Student: What is the starting design, and how does it sit on its target?

The target, an acylphosphatase from a Spirochaetota bacterium: MPGVRKHLIIRGRVQGVFYRVSFQERAFALDVTGWVKNNYEGSVEAVIEGSEGSIDKLIKWCYHGPRGASVTDVEVKSEEHTGSFNTLSIKHGGW

The binder, a 93-residue minibinder: DKEEEYEELIKQFPDFEGAYELKDMIKGFNKKEIEDFKDEIKEMSRFQLLALLAMLVYILKNEDKFSKRVIEIAKILKDFTIKRLEEVDKENQ

The two are predicted to dock like this:
């Protein structure tokens, strides 16, 4: 079954509230791979691959986030699936 | 020995950026806010607890980079987080 790939930009009060860690935990539970990182301007950015159903579930969670988060917008862009990821990584400041 | 095992496990969570975010959150905590955060720790998953511990250990291994107040709070939260991890692990046996 070919998977899907989505590029996310998540805006709001989403840094400093365990958003990336909670994102990673949920991705593992859904067999979603890719990466998630904090952007310098305050958003959280992610690229994720997985089954359509799992990706939809993760994106729905992104609108709420963990306790303490206040998500104002989730920007979603479809990309060509590559199968290049073997886990969901947290990236740190461009490294 | 349990503490040492957890500290070995957290090496896979190198999150100094998260440690600075945690510092900014806790630096202004009063006594009530510290207790409220302990209640949050009680609700965390094992995954979240290990990530939190990684941030706290980073702060405590780099005391020269953080205020006395942040270090004091980090010590309290580290002890509580380790105890919570031990509880979670006993429940999962």
């Amino acid at each position: 079954m070919p998977g899907v790939r989505k590029h996310l930009i998540i805006r709001g009060r989403v840094q400093g509230v365990f958003y990336r860690v909670s994102f990673q935990e949920r991705a593992f539970a859904l067999d979603v791979t890719g990466w998630v990182k904090n952007n310098y301007e305050g958003s959280v950015e992610a690229v994720i691959e997985g089954s359509e159903g799992s990706i939809d579930k993760l994106i729905k969670w992104c609108y709420h986030g963990p306790r303490g988060a206040s998500v104002t917008d989730v920007e979603v862009k479809s990309e060509e699936h590559t199968g290049s990821f073997n886990t969901l990584s947290i990236k740190h400041g461009g490294w | 020995d349990k503490e040492e095992e957890y500290e070995e496990l957290i090496k896979q969570f190198p999150d100094f950026e998260g440690a600075y975010e945690l510092k900014d959150m806790i630096k202004g905590f009063n006594k009530k806010e510290i207790e409220d955060f302990k209640d949050e720790i009680k609700e965390m998953s094992r995954f979240q607890l290990l990530a939190l511990l990684a941030m706290l250990v980073y702060i405590l291994k780099n005391e020269d980079k953080f205020s006395k107040r942040v270090i004091e709070i980090a010590k309290i939260l580290k002890d509580f987080t380790i105890k919570r991890l031990e509880e979670v692990d006993k429940e999962n046996q």

Tutor: All structures and outcomes here are computed, and none has been checked by experiment. The binder's Asp15, Glu17 and Glu21 form salt bridges with target Arg20, and its Glu40 pairs with target Arg67. On binder helix 4, Phe47 lies against target Val21, Gln24, Glu25 and Phe28, while Ala51 meets target Val21. Binder Met44 and Leu52 touch target Phe18. This design is our template until a candidate beats it.

Student: In what direction, if any, would the binder substitutions Asp15Glu, Glu17Arg and Leu52Ala move binding?

Tutor: Downward, by prediction, with no reliable placement on the target. Arg17 puts a positive charge where an acid paired with target Arg20, and Ala52 offers less surface to target Phe18. Either could hurt, as could lengthening the acid at 15.

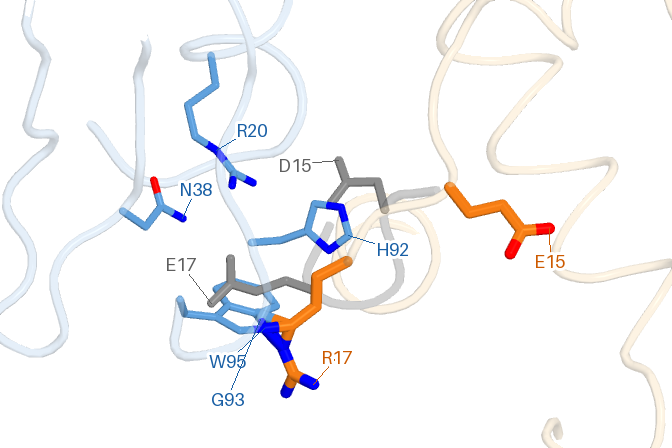
Glu17Arg and Asp15Glu near target Arg20, His92 and Trp95, with old side chains gray, new ones orange and target residues blue. Throughout, dashed lines are the polar contacts of just the one model drawn; the text follows the consensus of the predictions, so the two can differ.

Student: Do Phe16Pro, Glu21Gln and Phe47Met confer improved recognition of the target?

Tutor: No, predicted recognition worsens, and the binding position becomes uncertain. Glu21, on helix 2, bridged to target Arg20 and hydrogen-bonded to target Asn38; glutamine lacks the charge for that bridge. Met47 gives up an aromatic ring, and proline may disturb helix 2.

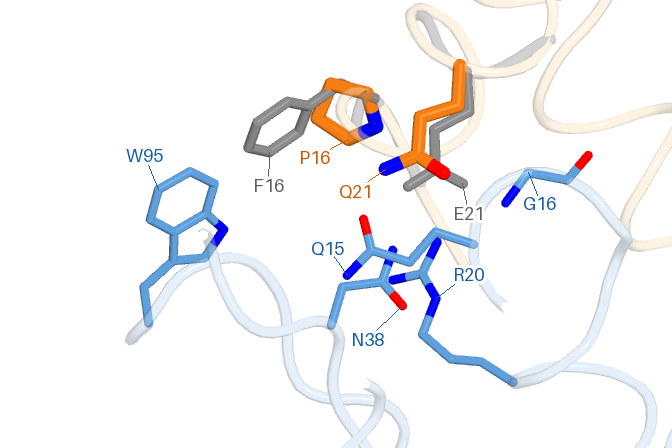
Glu21Gln and Phe16Pro, overlaid on the template's pose, near target Arg20, Asn38 and Trp95.

Student: Do Pro14Asp, Asp15Pro and Ala51Leu give better affinity than the template has?

Tutor: No, poorer predicted affinity, without a settled pose. From its loop, Asp15 engaged target Arg20 and His92, and proline cannot supply those polar bonds. A new acid next door apparently fails to compensate, though Leu51 might also crowd target Val21.

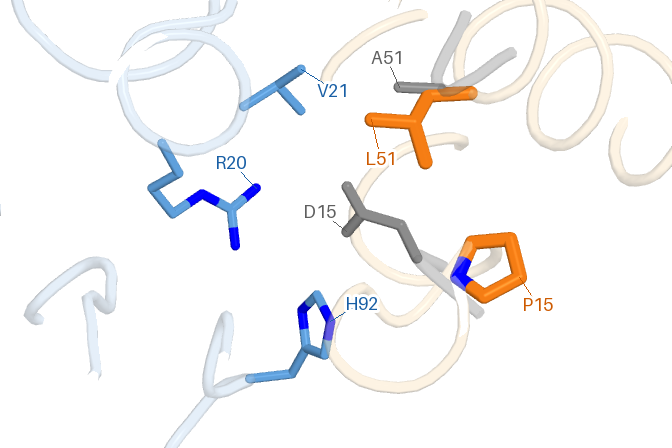
Asp15Pro and Ala51Leu, overlaid on the template's pose, near target Arg20, Val21 and His92.

Student: Which way would Pro14Phe, Asp15Leu and Glu21Lys move binding?

Tutor: Downward, in the predictions, and no dependable complex emerges. Pro14 only grazed target His92, so the likelier cause is removing two acidic partners of target Arg20, with Lys21 bringing a like charge.

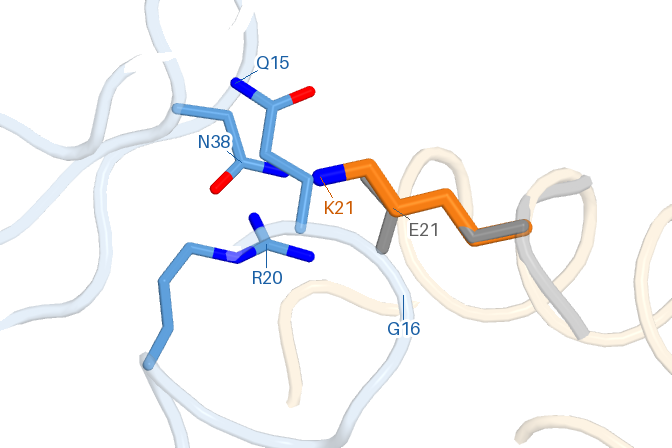
Glu21Lys, overlaid on the template's pose, near target Gly16, Arg20 and Asn38.

Student: Does recognition improve with Phe16Tyr, Ile71Val and Lys78Glu?

Tutor: No; predicted recognition is about the same, so the template stays. Tyr16 gains contact with target Trp95, to no evident benefit. Positions 71 and 78, on helix 5, make no consistent target contact before or after.

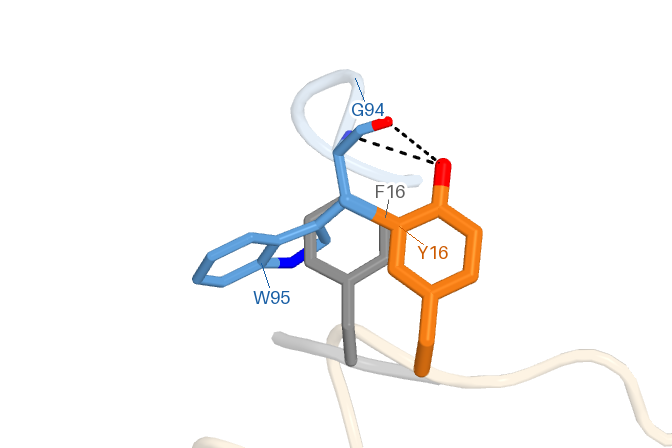
Phe16Tyr beside target Gly94 and Trp95.

Student: Would Phe16Pro, Phe47Trp and Leu52Met give better affinity?

Tutor: No, poorer affinity is expected, and the pose is unresolved. Tryptophan may be too large for Phe47's place on the target helix, and methionine alters the surface facing target Phe18. With the helix proline present too, the causes cannot be separated.

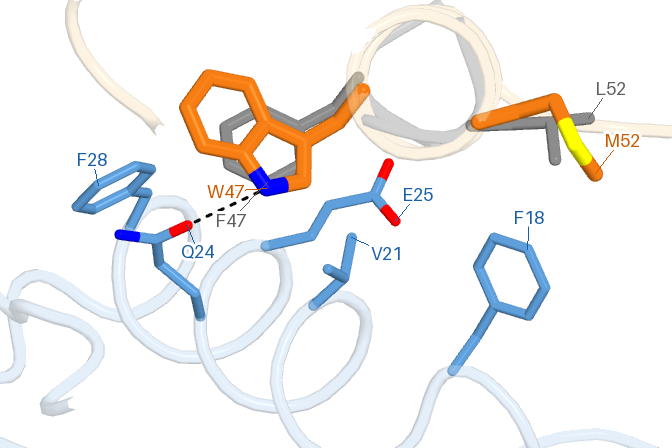
Phe47Trp and Leu52Met beside target Phe18, Val21, Gln24, Glu25 and Phe28.

Student: Where would Asp15Asn, Glu40Lys and Phe47Val take binding?

Tutor: Downward, as modelled, with no trustworthy placement. Asn15 removes a charge facing target Arg20, Lys40 reverses one facing target Arg67, and valine probably cannot span the patch Phe47 covered.

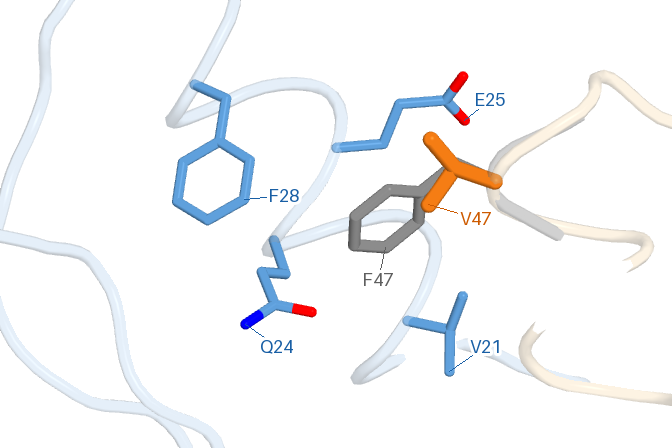
Phe47Val, overlaid on the template's pose, near target Val21, Gln24, Glu25 and Phe28.

Student: Do Glu21Asp, Ser45Ala and Phe47Tyr improve recognition?

Tutor: No, computed recognition worsens, and the binder finds no clear position. These are conservative substitutions, but the shorter Asp21 may not reach both Arg20 and Asn38 on the target. Ala45 loses the hydroxyl that bonded to target Glu25, while Tyr47 adds one to a nonpolar ring.

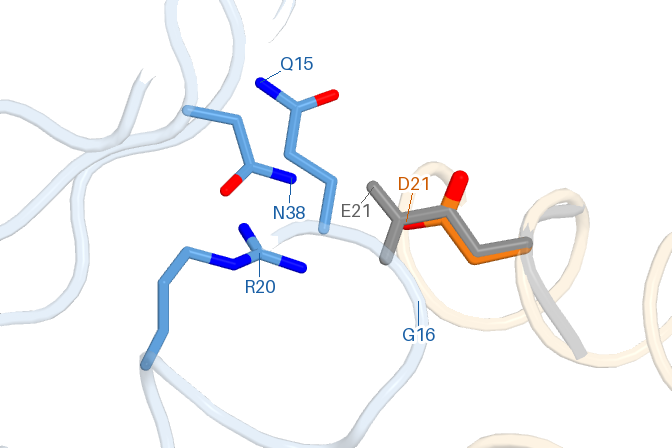
Glu21Asp, overlaid on the template's pose, near target Gly16, Arg20 and Asn38.

Student: Do Gln48Val, Leu52Val and Met55Tyr give better affinity than the template?

Tutor: Yes, far better predicted affinity, and this candidate becomes the template. All three sit on helix 4. Val48 trades a hydrogen bond to target Ser22 for light contacts nearby. Val52 still meets target Phe18, now joined by binder Met25 and by Tyr55, where methionine made no lasting contact. Enclosing that ring more fully plausibly explains the gain, though no substitution is isolated.

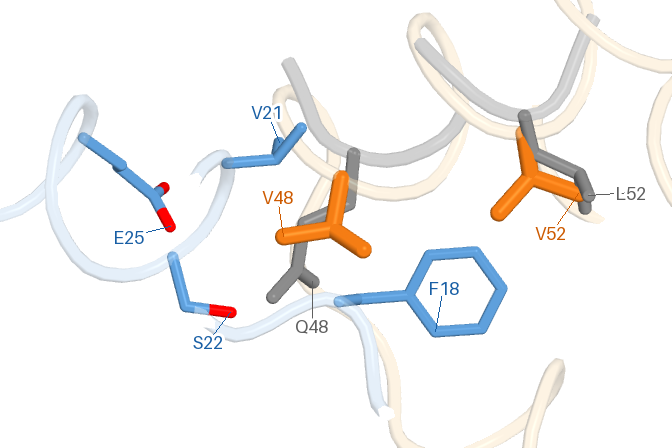
Gln48Val and Leu52Val beside target Phe18, Val21, Ser22 and Glu25.

Student: In what direction would Pro14Val, Gly18Ala and Met25Arg move binding?

Tutor: Upward, by prediction, and all three carry forward. On helix 2, Met25 rested against target Gly16 and Phe18; Arg25 instead hydrogen-bonds to that glycine's backbone. Binder Glu43 also gains a salt bridge with target Arg67. Val14 makes no regular contact, and Ala18 just brushes target Arg20, as glycine did, though alanine may steady the helix.

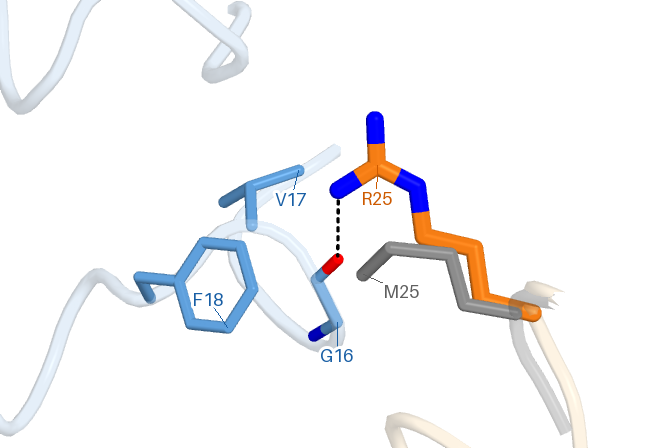
Met25Arg beside target Gly16, Val17 and Phe18.

Student: Do Glu17Gln, Glu43Tyr and Phe47Tyr confer improved recognition?

Tutor: No, predicted recognition worsens sharply. In this template Glu17 reaches target Arg20, His92, Gly93 and Trp95; Gln17 keeps only a contact with His92. Tyr43 touches target Arg67 without a salt bridge. Tyr47 gains a hydrogen bond to target Gln24, but binder Ala51 and Tyr55 lose their contacts. The missing salt bridges and altered packing probably outweigh the few new contacts.

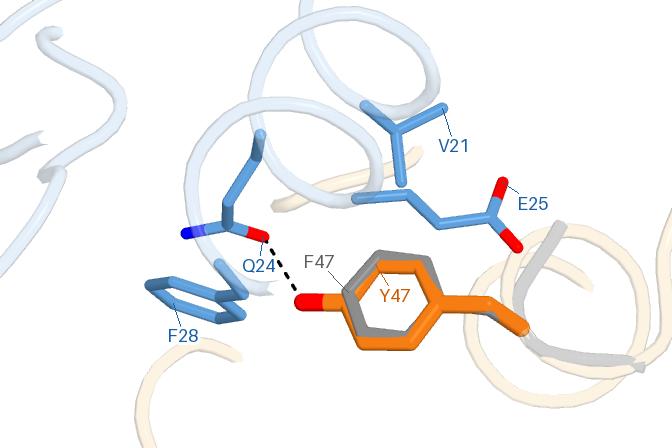
Phe47Tyr beside target Val21, Gln24, Glu25 and Phe28.

Student: Would Glu17Met, Phe47Val and Val48Phe give better affinity?

Tutor: No, much poorer affinity is predicted, with no credible pose. Methionine cannot reproduce Glu17's bridge to target Arg20. Moving the ring from 47 to 48 may both uncover the patch around target Val21 and crowd a spot where valine sufficed.

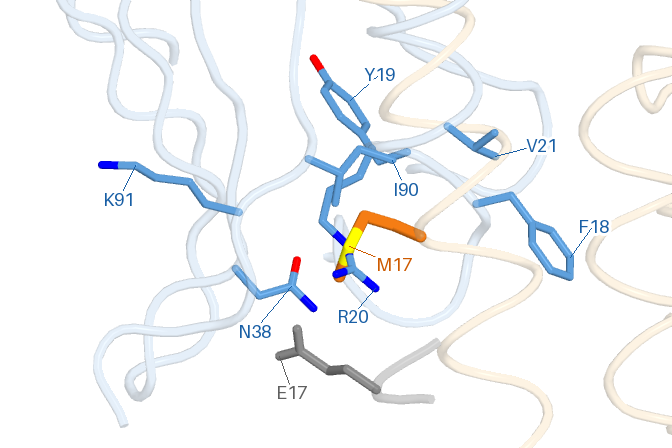
Glu17Met, overlaid on the template's pose, near target Arg20, Asn38, Ile90 and Lys91.

Student: How would Glu17Leu, Phe37Tyr and Met44Leu move binding?

Tutor: Steeply downward, in the predictions, leaving the placement undetermined. Phe37, on helix 3, and Met44, in the following loop, both touched target Phe18. Their replacements may fit less well, but losing Glu17's polar bonds again is an obvious suspect.

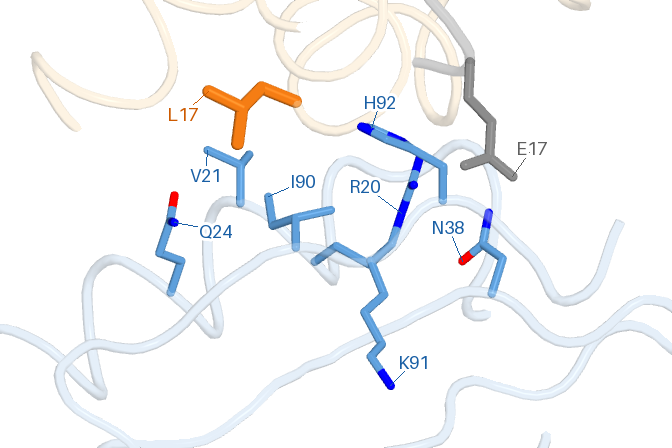
Glu17Leu, overlaid on the template's pose, near target Arg20, Lys91 and His92.

Student: Is recognition improved by Glu17Ala, Glu21Met and Arg25Trp?

Tutor: No, modelled recognition is far worse, and no convincing complex forms. Helix 2 loses both its acids facing target Arg20, along with the side chains at 21 and 25 that bonded to target Gly16's backbone. Hydrophobic replacements seem ill suited to this polar stretch.

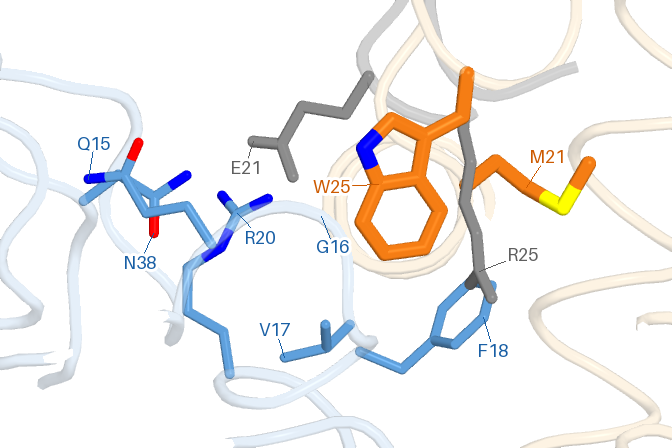
Arg25Trp and Glu21Met, overlaid on the template's pose, near target Gly16, Phe18, Arg20 and Asn38.

Student: Do Leu9Glu, Phe37Leu and Glu63Lys give better affinity than the template?

Tutor: Yes, better predicted affinity, making this the template. Leu37 touches target Phe18 more lightly than phenylalanine did, while binder Leu22 now meets that ring and binder Glu21 settles against target Gly16. The smaller residue may let helix 2 sit closer. Positions 9 and 63 lack regular target contacts, so any contribution from them is unexplained.

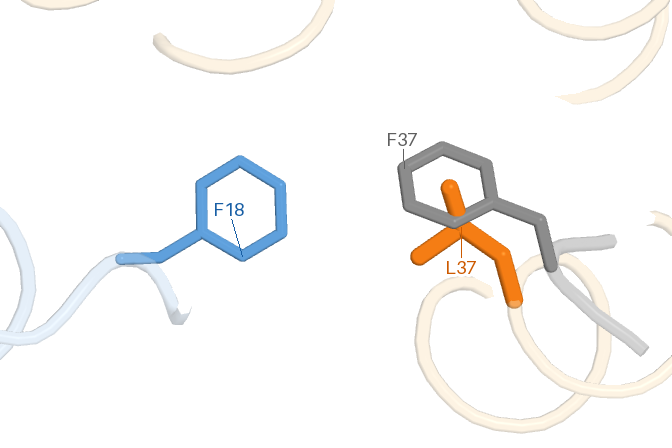
Phe37Leu beside target Phe18.

Student: Which way would Glu17Arg, Glu21Lys and Leu37Ile shift binding?

Tutor: Far downward, as computed, without a reliable pose. Both helix 2 partners of target Arg20 turn positive, so repulsion probably replaces attraction. That obscures any effect of isoleucine near target Phe18.

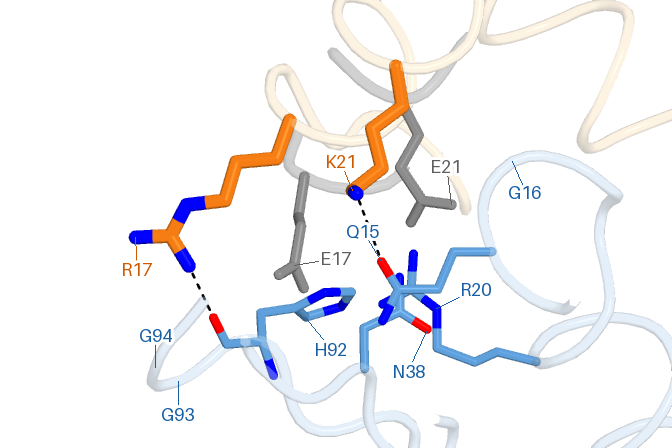
Glu17Arg and Glu21Lys near target Arg20, Asn38 and His92.

Student: Do Arg25Tyr, Ser45Arg and Val52Leu confer improved recognition?

Tutor: No, predicted recognition worsens greatly. Tyr25 gives up the bond to target Gly16 and only skims target Arg13. Arg45 replaces serine's hydrogen bond to target Glu25 with a salt bridge, but lies near the like charge of target Arg26. Leu52 still meets target Phe18. Binder Glu17 loses its bridge to target Arg20, and binder Glu21 leaves target Gly16, suggesting that helix 2 is displaced.

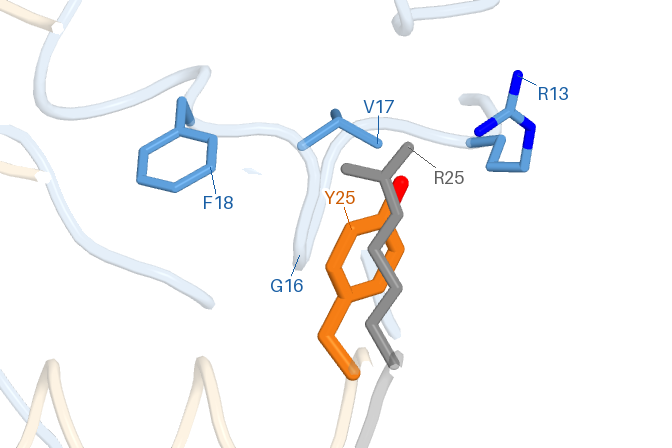
Arg25Tyr near target Arg13, Gly16 and Phe18.

Student: Which design comes out best overall?

Tutor: The template carrying Leu9Glu, Pro14Val, Gly18Ala, Met25Arg, Phe37Leu, Gln48Val, Leu52Val, Met55Tyr and Glu63Lys. Its interface is confidently modelled, and its predicted binding is far better than the starting design's.

Its sequence: DKEEEYEEEIKQFVDFEAAYELKDRIKGFNKKEIEDLKDEIKEMSRFVLLAVLAYLVYILKNKDKFSKRVIEIAKILKDFTIKRLEEVDKENQ

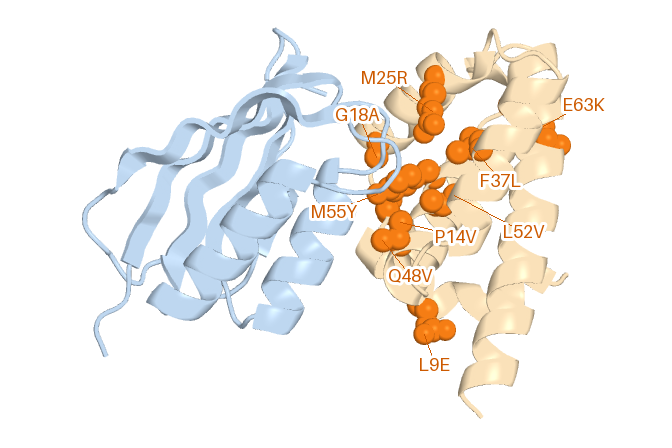
The final complex, with the target pale blue, the binder pale orange and side chains differing from the start as orange spheres.

Student: What does this target want from a binder?

Tutor: The predictions favor glutamates at binder positions 17 and 21 for target Arg20, Asp15 beside target His92, and an acid at 43 for target Arg67. They favor Arg25 bonding to target Gly16's backbone, and a small hydroxyl at 45 for target Glu25.

For packing, they favor Phe47 against the target helix, with small Val48 and Ala51 nearby. Target Phe18 suits a nonpolar enclosure of binder Leu22, Met44, Val52 and Tyr55, with Leu37 at its edge. Binder Phe13 meets target Val21, while binder Phe16 and Tyr20 flank target Trp95.

They argue against neutralizing or reversing the acids near target Arg20, bulky aromatics at 25, and replacing Phe47. Every candidate altering 15, 17, 21 or 47 fares worse, but substitutions always come in groups, so these preferences remain inferences.